# Designing a minibinder for a Bacillaceae sterol carrier protein domain-containing protein

Target sequence: MNELAERFLEKFTLQGHIFSLIKHADIKVKFYCEQDTATIQIKNGQMSLLNDPEIICSEVKGDIQAIQQLFEGTETLRTLEKKGKLTITAPLRTTLLLESIFFLTKAHKNLAKVM

Starting binder: MSPKEEFEKFIEEPIETWSDYIKEVSKKGSPEMLALAIEIFTRDYELLMEILKTGDEEELARLLQ

This is the structural model for those sequences.
Amino acid sequence: MNELAERFLEKFTLQGHIFSLIKHADIKVKFYCEQDTATIQIKNGQMSLLNDPEIICSEVKGDIQAIQQLFEGTETLRTLEKKGKLTITAPLRTTLLLESIFFLTKAHKNLAKVM
Amino acid sequence: MSPKEEFEKFIEEPIETWSDYIKEVSKKGSPEMLALAIEIFTRDYELLMEILKTGDEEELARLLQ
Repeated sequence: MNELAERFLEKFTLQGHIFSLIKHADIKVKFYCEQDTATIQIKNGQMSLLNDPEIICSEVKGDIQAIQQLFEGTETLRTLEKKGKLTITAPLRTTLLLESIFFLTKAHKNLAKVM
Repeated sequence: MSPKEEFEKFIEEPIETWSDYIKEVSKKGSPEMLALAIEIFTRDYELLMEILKTGDEEELARLLQ
């Protein structure tokens, strides 16, 4: 899971226009897949991985296929949640930010393919 | 300030962030990227307004933390 999250973060940080979306955010989100977790911090206009499995924070839970689709940008967070493939436990402002991040990441990938 | 009034001010934060993002995409992106940005911002705004309209004080206060 950490490798999947690392690839997503590298791709995301190369998108300069995304900085304006996250520049004021200070959140931590734990992504759960069965027996594996990855915690992403969004702080100071940056996204990074935290190595703290005991941290209590917002959570996104799903099976490996749903988490992979999310990070690879083949499906949006909102679509996966509506299908019952992901469960989000987070404050509203965190949920909205996450939905926008993953939606815009998916849009960027699809635009690059079509062009 | 009431929870409703606090939530109304809370909504201003994403509006400003989305406006800044739209400006960047207008300069550096494509028409397709701009259309998608407008779509997600409109959906989020509609969600926030529905919550404001239907939420009671306890729900609004909980969502604001």

Every structure and effect on binding here is a computed best guess, not a measurement.

## Leucine in place of Phe10, proline in place of Tyr21

Q: Is predicted binding increased, decreased or unchanged by these binder mutations?

A: Decreased. Originally, Phe10 rests against target Leu92 and Arg93, while Tyr21 hydrogen-bonds to target His17 and contacts Ile18 and Leu104. The variant cannot be placed reliably. It loses both aromatic rings, and proline may distort the first helix.

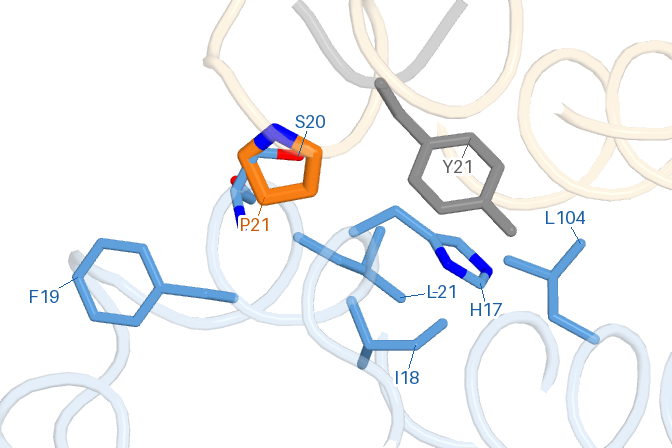
Proline in place of Tyr21, overlaid on the earlier pose near target His17 and Leu104, with the old side chain gray, the new orange and target residues blue. Only one of the repeated predictions is pictured each time, with dashes for its possible hydrogen bonds; the text counts only contacts that most of the models share.

## Tyrosine in place of Glu13, methionine in place of Tyr21 and Leu64

Q: Would this variant be a step backward?

A: Yes, predicted binding worsens, with no dependable pose. Glu13 only grazes target Arg93 and Leu64 has no steady contact, so suspicion falls on Met21, which cannot reproduce tyrosine's hydrogen bond to target His17.

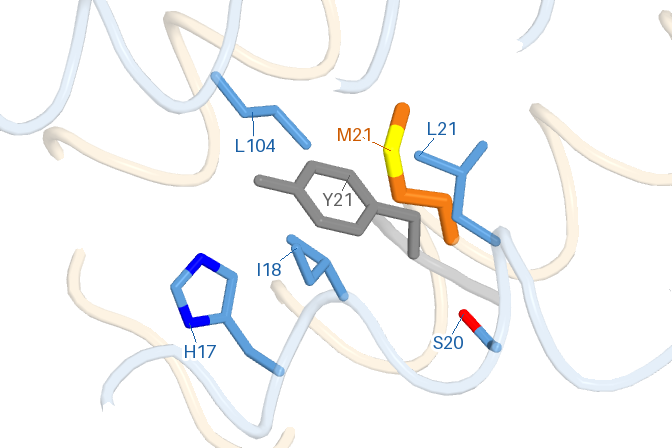
Methionine in place of Tyr21, near target His17, Ile18 and Leu104.

## Leucine in place of Phe10, serine in place of Asp44

Q: At your best estimate, does this pair strengthen, weaken or preserve binding?

A: Weakens it, by this estimate. Asp44 touches target Leu96 and hydrogen-bonds to Ser100, though close to negatively charged Glu99. Serine removes that repulsion, but its shorter reach or the loss of Phe10's ring may cost more. The variant's placement is uncertain.

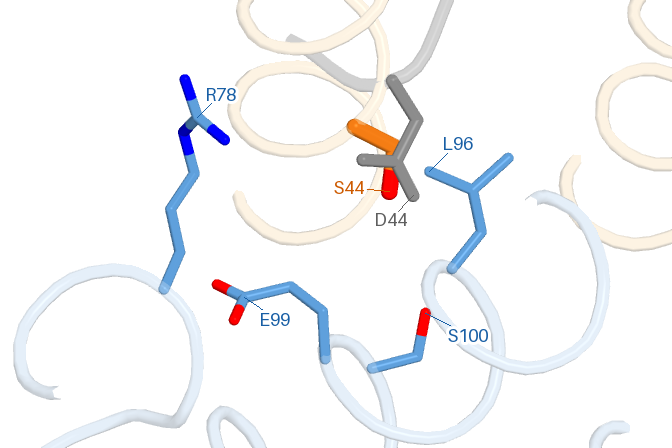
Serine in place of Asp44, near target Leu96, Glu99 and Ser100.

## Leucine in place of Thr17

Q: Is this mutation bad news for binding?

A: No, the prediction is good news, and Leu17 is carried forward. Threonine packs against target Leu21, whereas leucine only brushes it and Ser20. Elsewhere, binder Ile40 gains target Leu104 and binder Leu47 gains Arg78, although binder Tyr21 loses Ile18. Leucine suits helices better than threonine, so the benefit may be indirect.

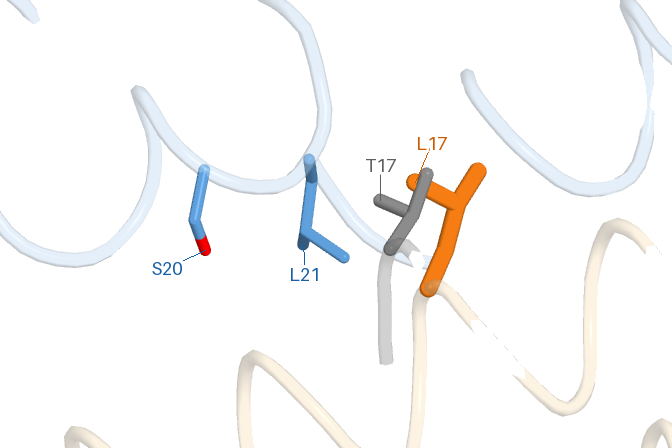
Leucine in place of Thr17, near target Ser20 and Leu21.

## Leucine in place of Phe41

Q: Does this cost anything against the best design so far?

A: Yes, much predicted binding is lost, and no clear pose emerges. Phe41, in the second helix, lies against target Leu104. The smaller leucine may leave a gap there or within the binder.

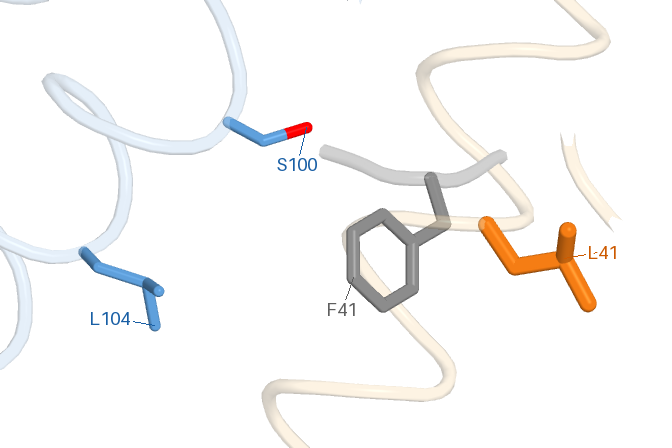
Leucine in place of Phe41, near target Ser100 and Leu104.

## Alanine in place of Glu39, isoleucine in place of Leu63

Q: Is predicted binding preserved, improved or reduced?

A: Greatly reduced, with no trustworthy pose. Beforehand, Glu39 only skims target Phe103, and Leu63 target Leu92. Such light contacts do not explain the drop.

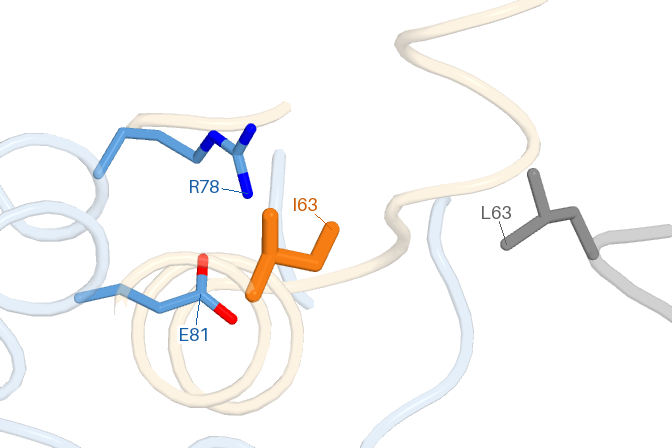
Isoleucine in place of Leu63, overlaid on the earlier pose with target Arg78 and Glu81.

## Asparagine in place of Ile40

Q: Would you class modelled binding as increased, decreased or unchanged?

A: Decreased. Ile40 nestles against target Glu99, Phe103 and Leu104. Asparagine keeps the last two and hydrogen-bonds to target Ser100, but among other shifts, binder Leu36 and Phe41 lose hydrophobic contacts. The new bond probably does not repay burying a polar amide.

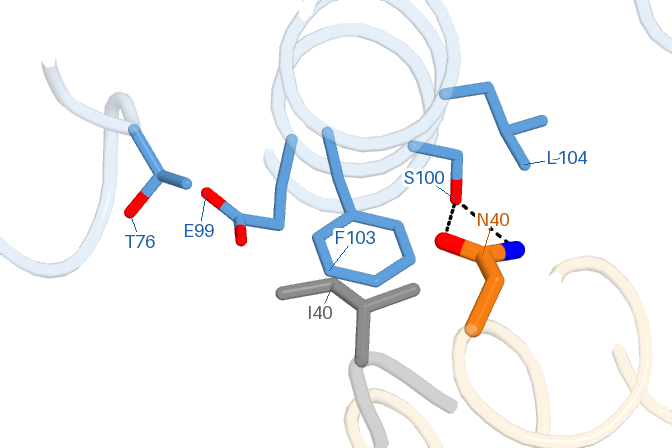
Asparagine in place of Ile40, near target Ser100, Phe103 and Leu104.

## Tyrosine in place of Phe10

Q: Would adding this hydroxyl set the binder back?

A: Yes, predicted binding worsens sharply, leaving the pose unresolved. Phe10's site against target Leu92 and Arg93 may lack room or a hydrogen-bond partner for a polar tip.

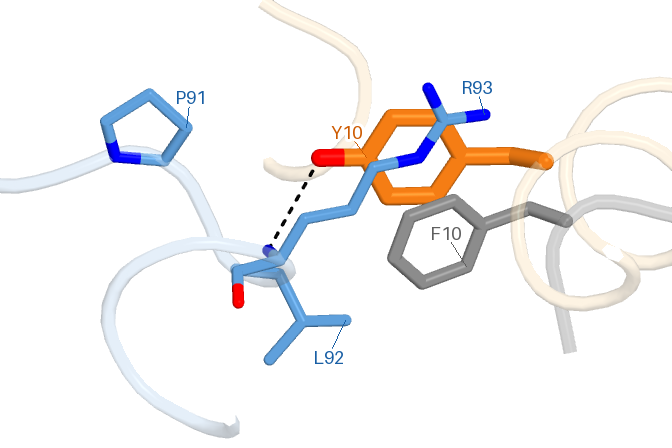
Tyrosine in place of Phe10, near target Pro91, Leu92 and Arg93.

## Asparagine in place of Trp18, phenylalanine in place of Met33

Q: Would you estimate that binding strengthens, weakens or holds?

A: It weakens greatly in the prediction, with no convincing placement. Beforehand, Trp18 grazes target Ser100, and Met33 contacts target His17 and Leu111. A rigid ring may fit poorly where methionine bends, or asparagine may destabilize the first helix.

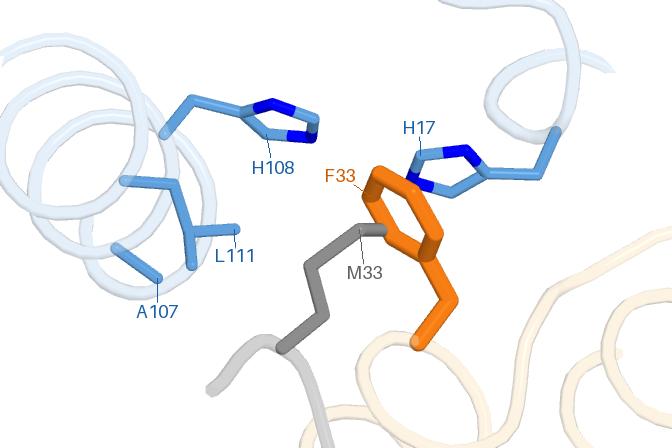
Phenylalanine in place of Met33, near target His17 and Leu111.

## Glutamine in place of Pro14 and Asp44

Q: May I ask whether this pair is bad news?

A: No, it is very good news for predicted binding, and both mutations stay. Gln44 keeps aspartate's packing against target Leu96 and hydrogen-bonds to that residue's backbone, Glu99 and Ser100. A neutral amide thus turns a repelling neighbor into a partner.

Gln14 reaches target Leu96, where proline has no steady contact, and may regularize the first helix. Binder Leu63 also gains a backbone hydrogen bond with target Leu92. Since the mutations arrive together, neither earns sole credit.

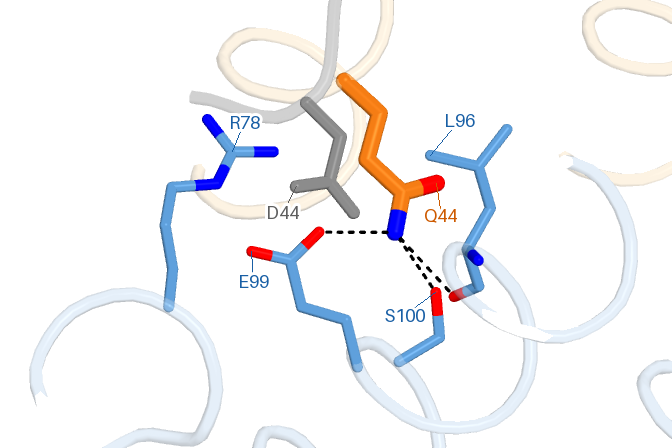
Glutamine in place of Asp44, near target Leu96, Glu99 and Ser100.

## Proline in place of Met1, alanine in place of Val25, leucine in place of Met33

Q: Do these mutations cost us any binding?

A: No, predicted binding holds, but they are not kept. Ala25 loses valine's contact with target His17, while Leu33 packs against that histidine, which methionine now only brushes. These changes may offset each other. Position 1 makes no lasting contact either way.

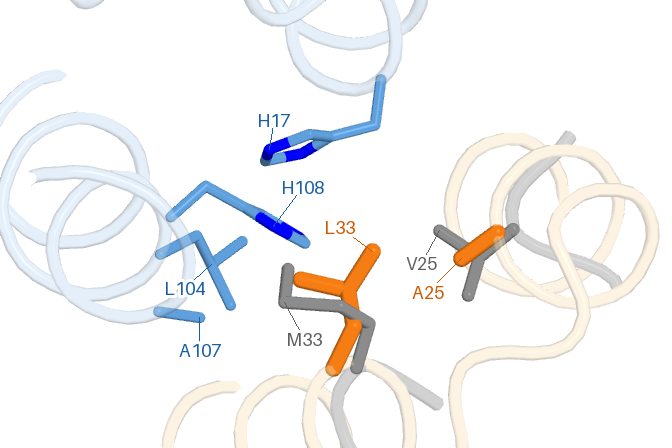
Leucine in place of Met33 and alanine in place of Val25, near target His17 and Leu104.

## Glycine in place of Arg43, aspartate in place of Gln44, isoleucine in place of Leu48

Q: Is binding preserved, improved or reduced in this variant?

A: Reduced, by a wide predicted margin. Asp44 forms a salt bridge with target Arg78 but gives up glutamine's hydrogen bonds and again faces Glu99. Ile48 loses leucine's packing against target Leu92 and scarcely reaches Leu96. Gly43 trades light contacts for a backbone hydrogen bond to target Arg78, yet may loosen the helix. Any of these could contribute.

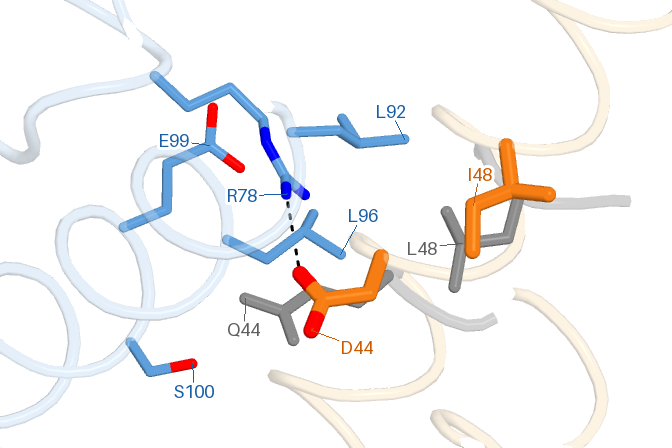
Aspartate in place of Gln44 and isoleucine in place of Leu48, near target Arg78, Leu96 and Glu99.

## Glutamine in place of Glu39

Q: Is computed binding increased, decreased or unchanged?

A: Essentially unchanged, so Glu39 stays. Both side chains lean on target Phe103, suggesting that their shared shape matters more than charge.

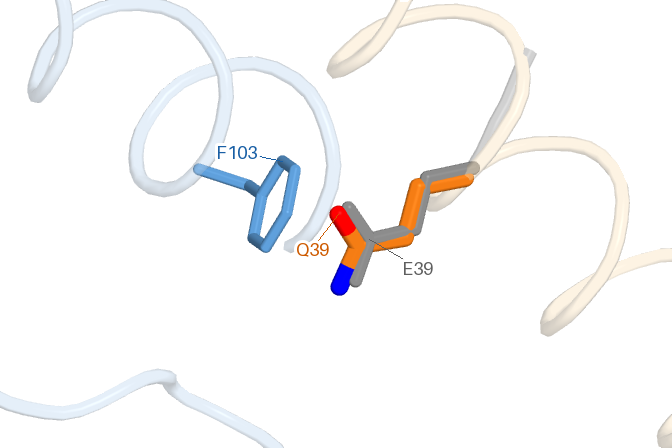
Glutamine in place of Glu39, beside target Phe103.

## Histidine in place of Trp18, asparagine in place of Asp20, methionine in place of Leu48

Q: Would this trio be a step backward?

A: No, it is a predicted step forward and becomes the best design so far. His18 lightly touches target Leu21 and Ser100, where tryptophan now has no steady contact. Asn20 loses a faint contact with target Ser20, and Met48 keeps target Leu96 but drops Leu92.

These contacts hardly explain the gain. It may arise elsewhere: binder Glu24 now hydrogen-bonds to target Ser20, and binder Arg43 makes a backbone hydrogen bond to target Arg78.

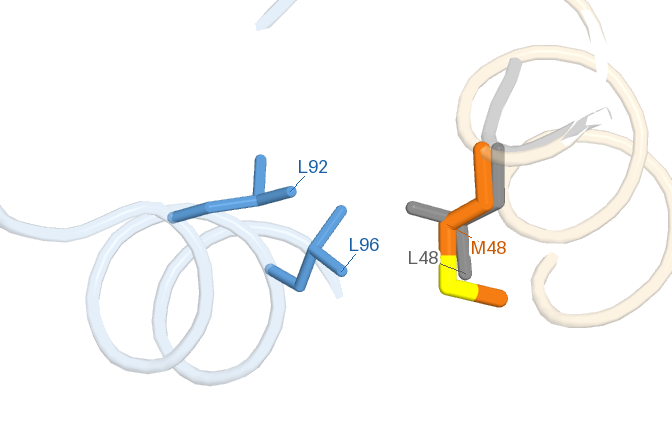
Methionine in place of Leu48, near target Leu92 and Leu96.

## Serine in place of Gln14, arginine in place of Tyr21, leucine in place of Ile51

Q: What is your estimate: stronger, weaker or similar binding?

A: Far weaker, by this estimate, and the pose shifts. Arg21 retains target Leu21 but loses tyrosine's hydrogen bond to His17 and its packing against Leu104, plausibly the main damage. Ser14 loses slight contacts with target Arg93 and Leu96, while position 51 still grazes target Leu92.

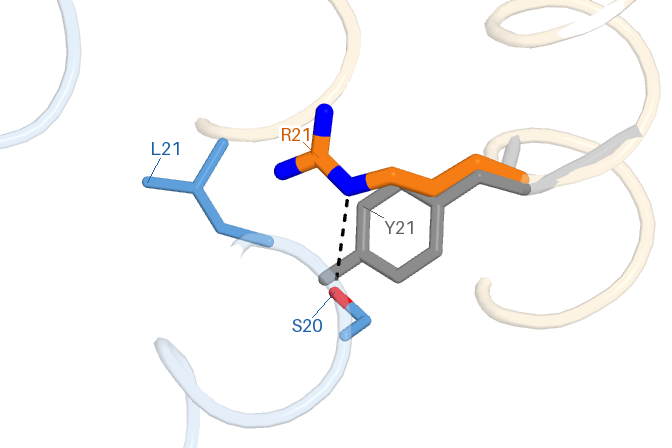
Arginine in place of Tyr21 near target Ser20 and Leu21, with the old binder overlaid on the new pose.

## Glutamine in place of Glu39, revisited

Q: Is this mutation bad news in the updated binder?

A: No, the prediction is neither good nor bad, and Glu39 remains. Contact with target Phe103 again survives, and binder Arg43 loses its backbone bond to target Arg78 without evident cost.

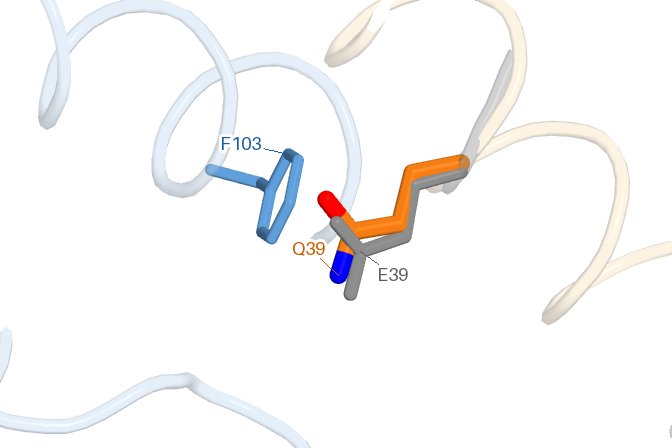
Glutamine in place of Glu39, next to target Phe103.

## Arginine in place of Tyr21, leucine in place of Met48

Q: Does this pair cost us anything?

A: Yes, predicted binding falls steeply. Arg21 hydrogen-bonds to target Ser20 but abandons His17 and Leu104, while binder Glu24 loses its own bond to Ser20. Leu48 regains target Leu92 and is tolerated in earlier designs, making arginine the likelier cause.

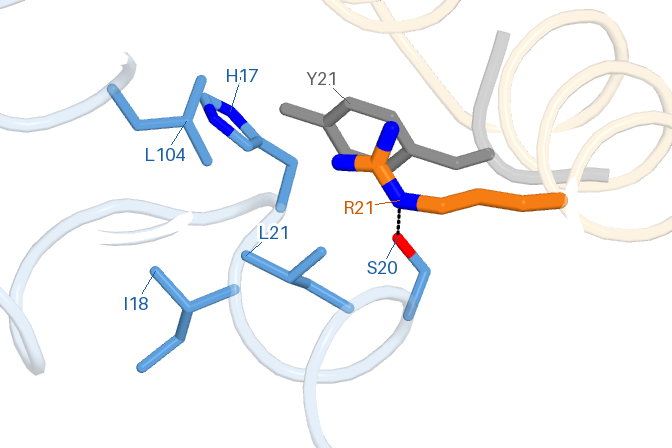
Arginine in place of Tyr21, near target His17, Ser20 and Leu104.

## What this target wants from a binder

The best design overall: MSPKEEFEKFIEEQIELHSNYIKEVSKKGSPEMLALAIEIFTRQYELMMEILKTGDEEELARLLQ

It carries Gln14, Leu17, His18, Asn20, Gln44 and Met48, and is predicted to bind far better than the start, with a confidently modelled interface.

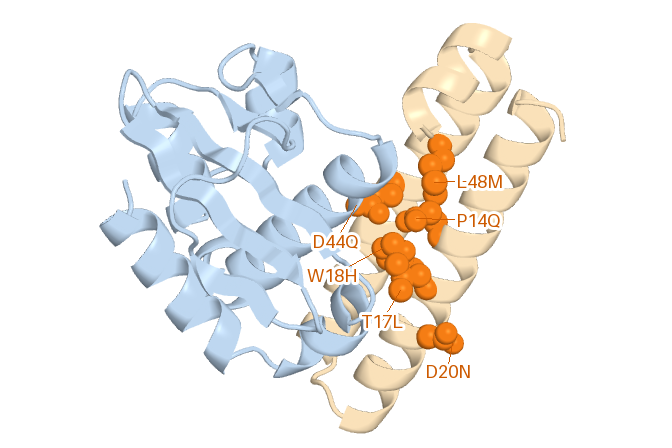
The final complex, with the target pale blue, the binder pale orange and mutated side chains as orange spheres.

On the binder's first helix, the predictions favor Phe10 against target Leu92, Arg93 and Leu96, and Tyr21 hydrogen-bonding to target His17 while covering Leu21 and Leu104. Leucine is preferred to threonine at position 17.

On the second helix, they favor hydrophobic Ile40 against target Phe103 and Leu104, with binder Phe41 retained alongside. Position 44 appears to suit a neutral amide that reaches target Glu99, Ser100 and the Leu96 backbone. Methionine or leucine at 48 covers target Leu96, and position 39 accepts glutamate or glutamine.

The predictions discourage tyrosine at 10, asparagine at 40 and leucine at 41. Less directly, since the evidence comes from combined mutations, they also argue against replacing binder Tyr21 or putting a negative charge beside target Glu99.